How can a small helical protein cover a surface where greasy side chains sit among charged and polar ones? It must bury the first kind without stranding the second. Here the target is cytokinin riboside 5'-monophosphate phosphoribohydrolase from Chitinophaga, and a 67-residue minibinder meets it mainly through the binder's second and third helices. All structures and binding effects here come from computation, not measurement.

Target sequence: MTKNMAVFCGSSLGMHPEYAREAKQLGYLLATRDINLVYGGGKAGLMGVIADSVLENGGKVIGVIPEFLNTRERKHENLTQQIEVQTMHQRKTIMYEMSDAAIILPGGFGTLDEFFEIVTWNQLTLHSKMVGLLNVENFYEHLYQHMLRIRDEAFAPTAQIEHLRMADTAEKLLGLMV

Starting binder: SEEAKKKAEELLARLDKLTTVSEYASFIRELGRELSERFENGDDDSEINRVLIDVIMRAKERILAMQ

This is the structural model for those sequences.
Amino acid sequence: MTKNMAVFCGSSLGMHPEYAREAKQLGYLLATRDINLVYGGGKAGLMGVIADSVLENGGKVIGVIPEFLNTRERKHENLTQQIEVQTMHQRKTIMYEMSDAAIILPGGFGTLDEFFEIVTWNQLTLHSKMVGLLNVENFYEHLYQHMLRIRDEAFAPTAQIEHLRMADTAEKLLGLMV
Amino acid sequence: SEEAKKKAEELLARLDKLTTVSEYASFIRELGRELSERFENGDDDSEINRVLIDVIMRAKERILAMQ
């Protein structure tokens, strides 16, 4: 049974209102299904949207925040619990290792860095948790097609993306992963 | 703290007995579950958490070094 869901996402809202709407819906679904949110601990952008949604719906939120970002200006102050780490590398690793699965919301290059580290790490360990791309407004469509191209050109084994899922709404995606 | 020091010694000794990617990966998953369980139990001892995090990172480094 999935108990903890890691969510990696952008620190901005993006240009399309559906990004925030689906982040809010995901937070609602996690809370009502008694799945704890494990996220980066920030209050900006989609990070704030999903954390607030979980809390507003009675769910639990664990923030994993590096010491150098653990300031009143950056951190979300109403989380159920906070885990302080020393580096961004530790943050990514602990978010994933504490969790049963991971969902990648729209975000910038930092979000993609987190996503590809997970994909690469799963290959190296020959064991992987389910990883979902929330493809709101086709945000991840070109990325997904290129990943299939990497597989088809034999630059990566089929197994490397075996546990990857993608859907265009939070409800569909969560249904594929839990 | 003395509890954190003892925990670190025990985990590092266990880490030193491992030799395969599968063993390191399984150990990392065990420690990640322990962090999750501490959250569920409301146990937020930062020294114990730091030990768990450090050993996870060491085991990850060992996997990377085997590449």

Each variant alters the parent, meaning the best binder so far, and is carried forward only if it outranks that parent. Changes always refer to binder residues.

## S36L, E40V and I56V

Are these changes expected to increase affinity for the target? No; a large decrease is expected. On binder helix 2, S36 and E40 hydrogen-bond to target N4 and N36, respectively. Their greasy replacements cannot, which may explain the loss: L36 rests against target N4 and M98, while V40 only grazes Q81. On helix 3, V56 still touches target I94.

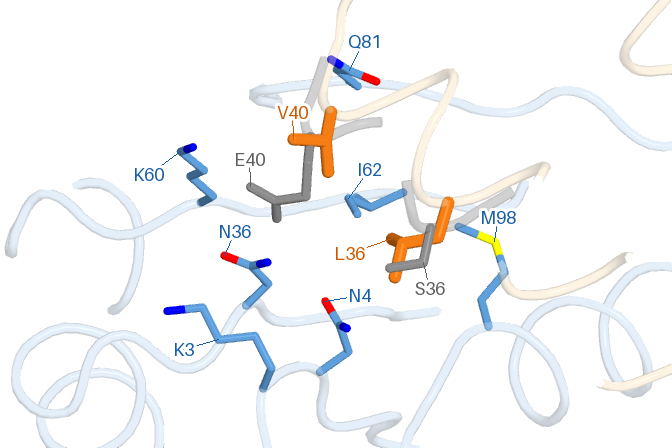
S36L and E40V near target N4, N36 and M98, with old side chains gray, new ones orange and target residues blue. These views use one predicted model apiece and draw its polar contacts as dashes; the discussion ignores those that don't recur across predictions.

## F39Y and E40D

Plainly put, does this pair help or harm predicted binding? It harms it. Binder F39, on helix 2, nestles among target N36, K60, I62, T80 and Q81. Y39 meets only Q81, with a backbone hydrogen bond, and I83, suggesting that the added hydroxyl displaces the ring. The shorter D40 loses the hydrogen bond to target N36.

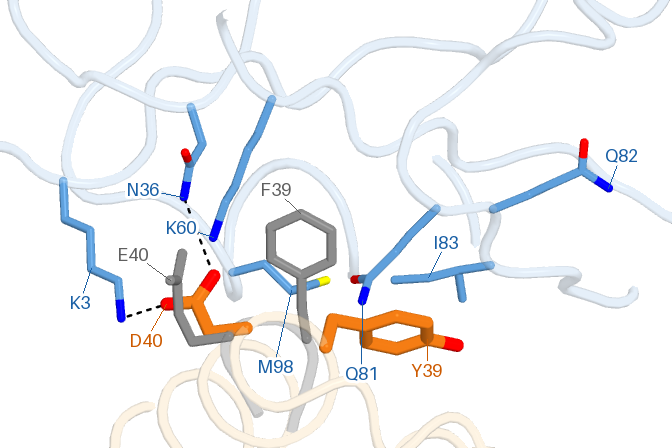
F39Y and E40D near target N36, Q81 and I83.

## L35Y, R50G and I63T

Is this combination likely to harm binding? Yes, harm is predicted. On helix 2, Y35 keeps leucine's contacts with target I94 and M98 and adds I83, but binder F39 leaves target K60, I62 and T80, perhaps crowded by the new ring. On helix 3, G50 gives up only glancing contacts, and T63 touches target L124 as well as W121.

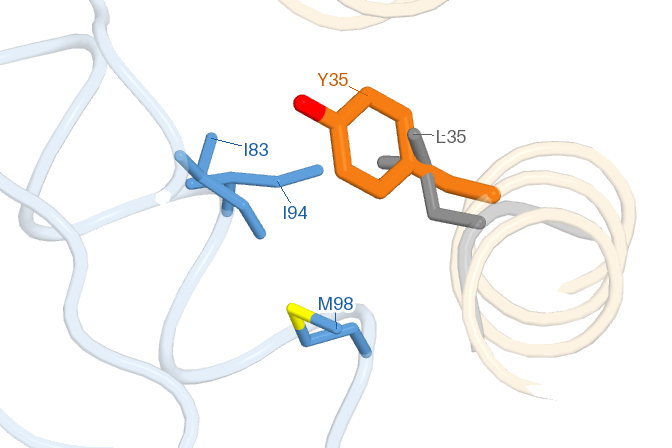
L35Y beside target I83, I94 and M98.

## G32I and I53T

Should these changes raise the modelled affinity? No; a steep fall is expected. In the parent, G32 on helix 2 lies just within reach of target E97 and M98, and I53 on helix 3 leans on target Q90 and I94. The variant cannot be placed reliably, so its contacts are unknown. Isoleucine may need more room than the glycine site offers, and polar threonine may cover target I94 poorly.

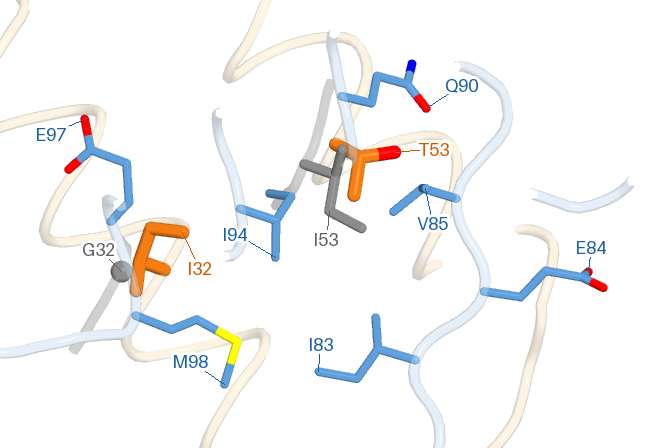
I53T and G32I with target Q90, I94, E97 and M98.

## L35F, S36G and Q67L

Do these changes help or hurt? They hurt predicted binding. F35 adds target I83 to leucine's partners I94 and M98, G36 loses serine's hydrogen bond to target N4, and L67, at the binder's tail, stays against target L124. Elsewhere, binder F39 parts from target K60 and binder I56 from target I94. As with tyrosine, a ring at position 35 may disturb its neighbours.

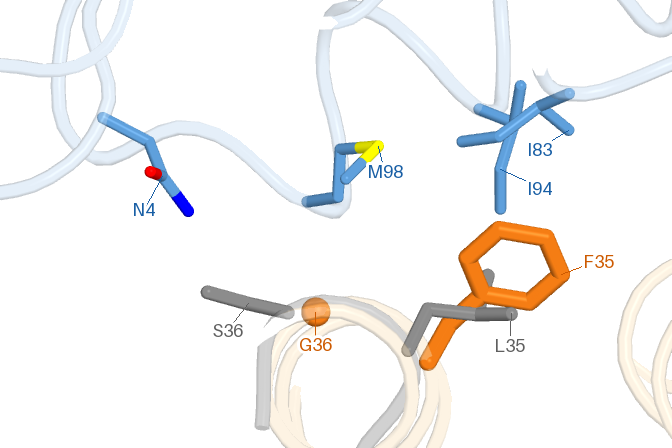
L35F and S36G near target N4, I83, I94 and M98.

## L35R, E40Y and K60I

Is this trio likely to be harmful to binding? Yes, it is predicted to be very harmful. No dependable bound arrangement emerges. In the parent, K60 on helix 3 forms a salt bridge with target E117, hydrogen-bonds to T93 and lies against W121. Isoleucine can make neither polar link. R35 also brings charge to a greasy site, and Y40 replaces the partner of target N36, so several causes are plausible.

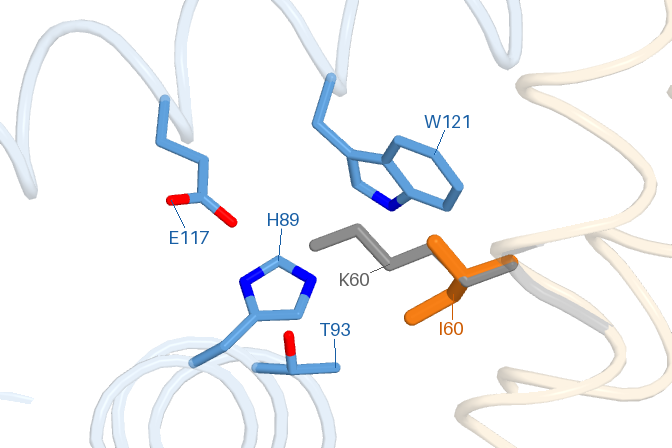
K60I, with the variant laid onto the parent's pose, near target T93, E117 and W121.

## R33Y, K60W and L64V

Is tighter binding expected from these changes? No; much weaker binding is expected. W60 lies against target T93, W121 and T125 but loses lysine's salt bridge and hydrogen bond. One helical turn on, the shorter V64 loses leucine's contact with target W121, and binder I63 leaves that ring too. On helix 2, Y33 merely trades a glancing contact with target E97 for one with D100, so the helix 3 losses seem the likelier cause.

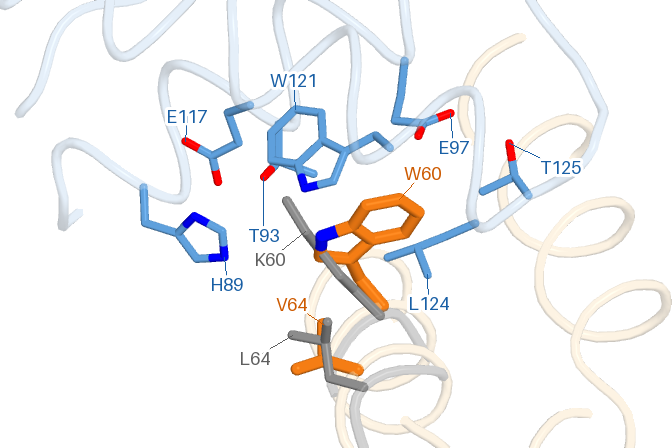
K60W and L64V near target T93, E117, W121 and T125.

## R29K, K60T and L64F

Does this set help or harm the binder? It greatly harms predicted binding. T60 still touches target W121 but has no link to E117 or T93. On helix 2, K29 loses arginine's contact with target H127. F64 covers target L124 as well as W121, yet that extra surface apparently cannot make up for what is lost.

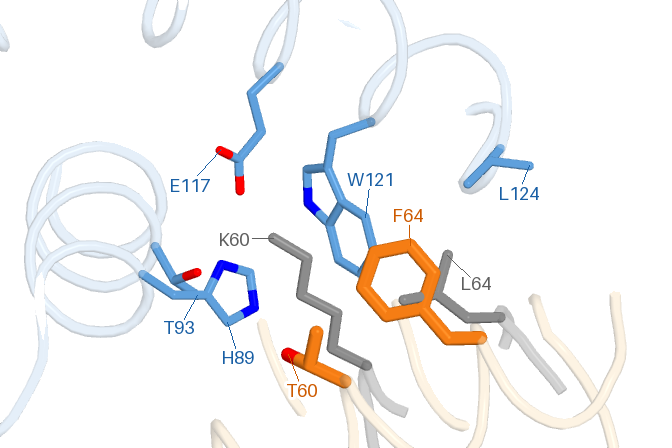
K60T and L64F near target T93, E117, W121 and L124.

## I63Y and L64M

Is this pair likely to damage binding? Yes, severe damage is predicted. Near the end of helix 3, both new side chains still rest on target W121, and Y63 also touches target L124 and hydrogen-bonds to its backbone. Binder I53 loses target Q90, but the contacts do not explain so large a drop.

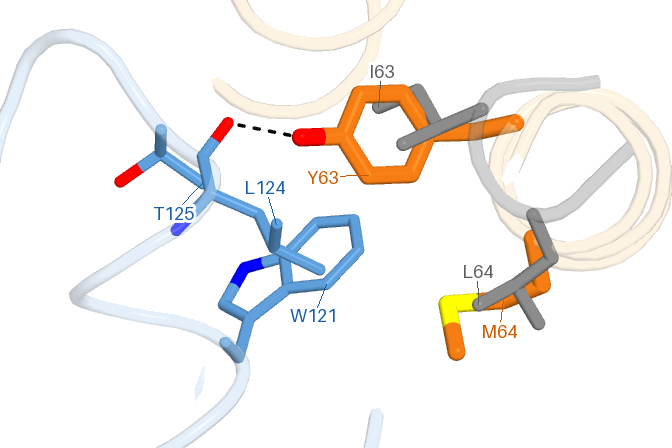
I63Y and L64M beside target W121, L124 and T125.

## M57W and I63M

Are these changes expected to improve affinity? No; a large decrease is expected. M57, midway along helix 3, fits against target H89, Q90 and T93, whereas W57 keeps only the first two. M63 retains target W121 and adds T125. A rigid indole may follow this surface less well than flexible methionine, though the two changes are not tested separately.

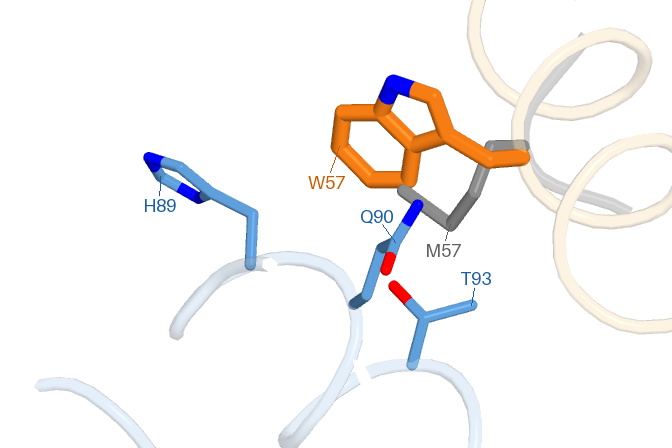
M57W beside target H89, Q90 and T93.

## L35M and R50Q

In plain terms, does this pair help or harm? It helps predicted binding, and both changes pass into the new parent. M35 touches target I94 and M98 as leucine does, and Q50, like arginine, only brushes target E84 and Q86. Binder K60 now also lies against target T93. Such similar contacts leave the gain largely unexplained, although methionine may adapt to the greasy patch more readily than leucine or a ring.

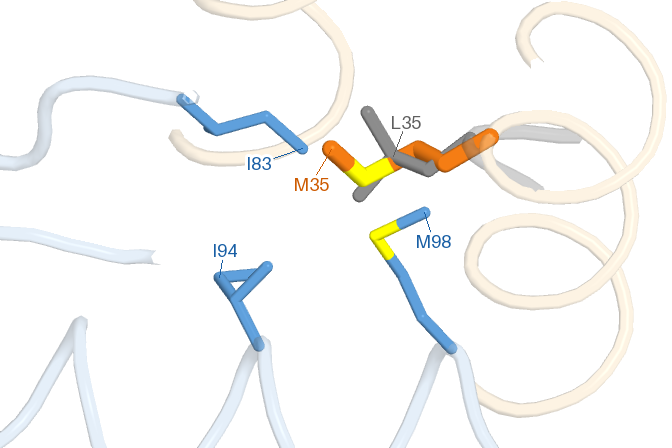
L35M beside target I83, I94 and M98.

## S36G, S46K and L64Y

Are these changes likely to be harmful? No, they are predicted to be beneficial, and all three join the parent. Y64 extends from target W121 onto L124, G36 hydrogen-bonds to target N4 through its backbone, and K46 on helix 3 grazes target Q82, where serine has no lasting contact. Binder F39 gains target V61 and M98, while M35 loses M98 and E40 loses its bond to target N36.

Glycine may let helix 2 settle closer, and tyrosine may bury more surface. No single change can take the credit, especially since G36 and a ring at position 64 each appear in an earlier, poorer variant.

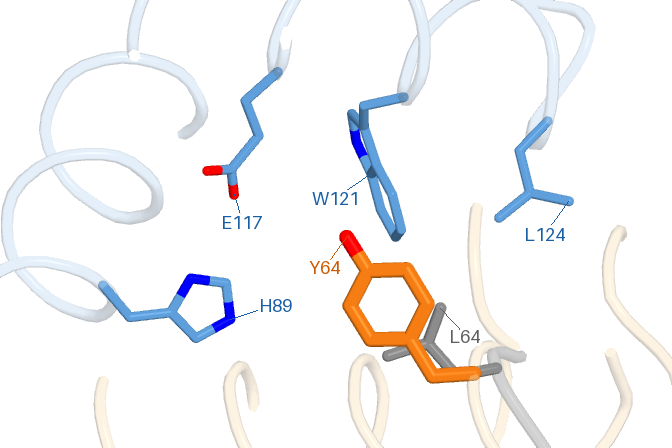
L64Y near target H89, E117, W121 and L124.

## G36T, M57T and Y64A

Should this combination increase affinity? No; a decrease is expected. T36 loses the backbone hydrogen bond to target N4, and A64 is too short to hold target W121 or L124. T57 hydrogen-bonds to target Q90 but gives up methionine's broad fit against H89, Q90 and T93. Binder F39 also leaves target N36, V61 and M98. The new polar contact probably cannot repay these losses.

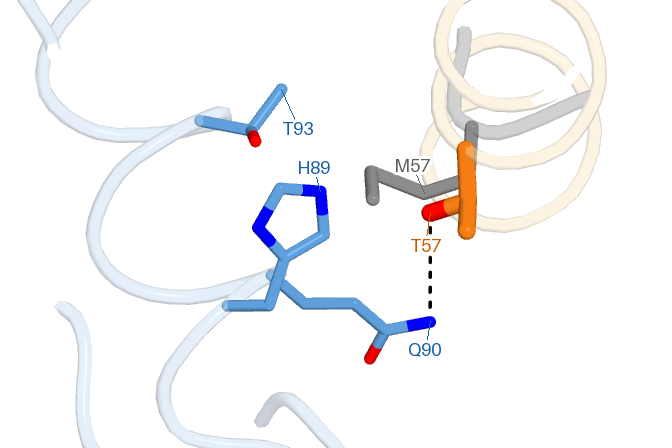
M57T beside target H89, Q90 and T93.

## K46N and I53L

Do these two changes help or hinder? They hinder predicted binding. N46 loses lysine's light touch on target Q82. L53 keeps target I94 and adds V85 and Q90, but nearby binder I56 comes away from I94. Moving the side chain's branch point may upset the fit along helix 3, though the contacts give no clear cause.

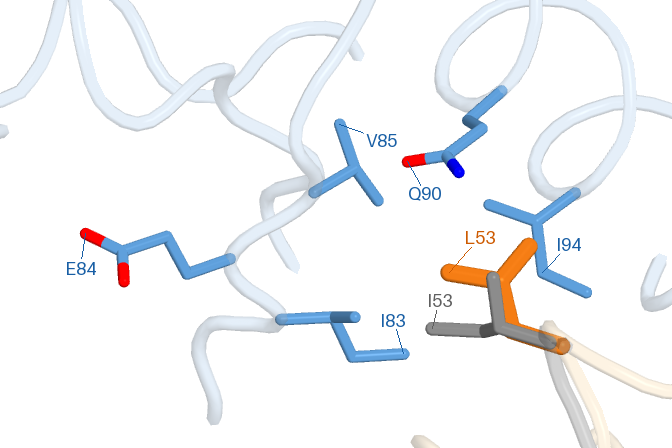
I53L near target V85, Q90 and I94.

## G32Y and K60Y

Are these tyrosines likely to harm binding? Yes, great harm is predicted. The variant has no trustworthy placement on the target, so only the parent offers clues. Y32 puts a large ring where glycine already skims target E97 and M98, and uncharged Y60 cannot replace lysine's salt bridge to target E117. Either change could be responsible.

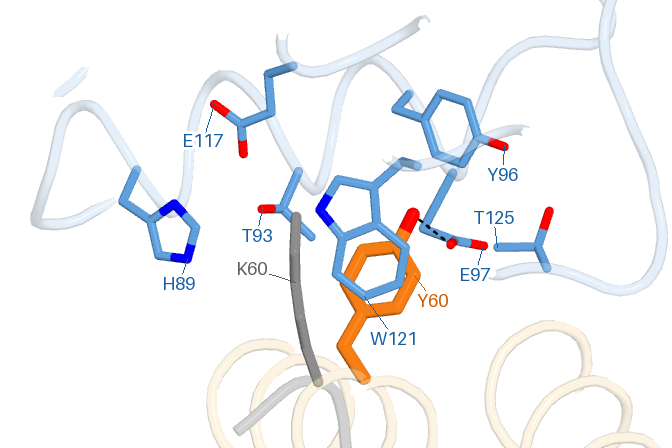
K60Y near target T93, E97, E117 and W121.

## F39V and K60Y

Is this pair expected to strengthen binding? No; a large decrease is expected. The small V39 keeps target I62, Q81 and M98 but loses target N36, K60, V61 and T80. Binder Y60 hydrogen-bonds to target E97 and W121, yet lysine's salt bridge to E117 and hydrogen bond to T93 are gone. The variant seems to loosen both ends of the interface at once.

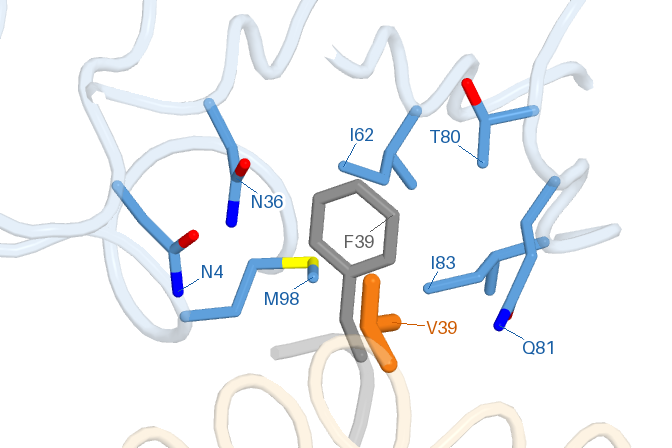
F39V among target N36, I62, T80, Q81 and M98.

## The resulting binder

The best design carries L35M, S36G, S46K, R50Q and L64Y. It is predicted to bind far better than the starting binder, and its interface is modelled with confidence.

Final binder: SEEAKKKAEELLARLDKLTTVSEYASFIRELGREMGERFENGDDDKEINQVLIDVIMRAKERIYAMQ

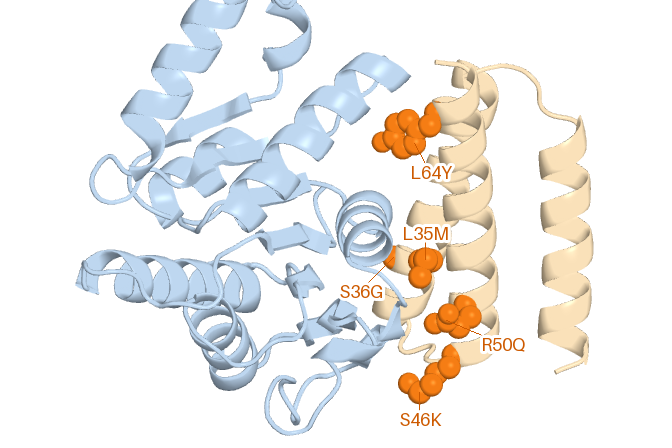
The whole final complex, with the target pale blue, the binder pale orange and the side chains that differ from the start as orange spheres.

## What this target wants

The predictions favor a binder anchored at two sites. On helix 2, phenylalanine at position 39 sits among target N36, K60, V61, I62, T80, Q81 and M98. On helix 3, lysine at position 60 pairs with target E117, hydrogen-bonds to T93 and lies along H89 and W121. Every variant without that lysine is predicted to bind far worse, although each carries other changes too.

Between these anchors, the predictions favor greasy side chains without rings: binder M35, I53 and I56 around target I94, and binder M57 against target H89, Q90 and T93. Glycine suits positions 32 and 36, where helix 2 runs close to the target. Binder I28 rests on target W121, while I63 and Y64 cover both W121 and L124. At the edge, binder Q50 hydrogen-bonds to the backbone of target E84 in the final model.

The predictions disfavor variants that put bulk at position 32, a ring or a charge at 35, tyrosine or valine at 39, or a small side chain at 64, and above all those that trade away the salt bridge from position 60.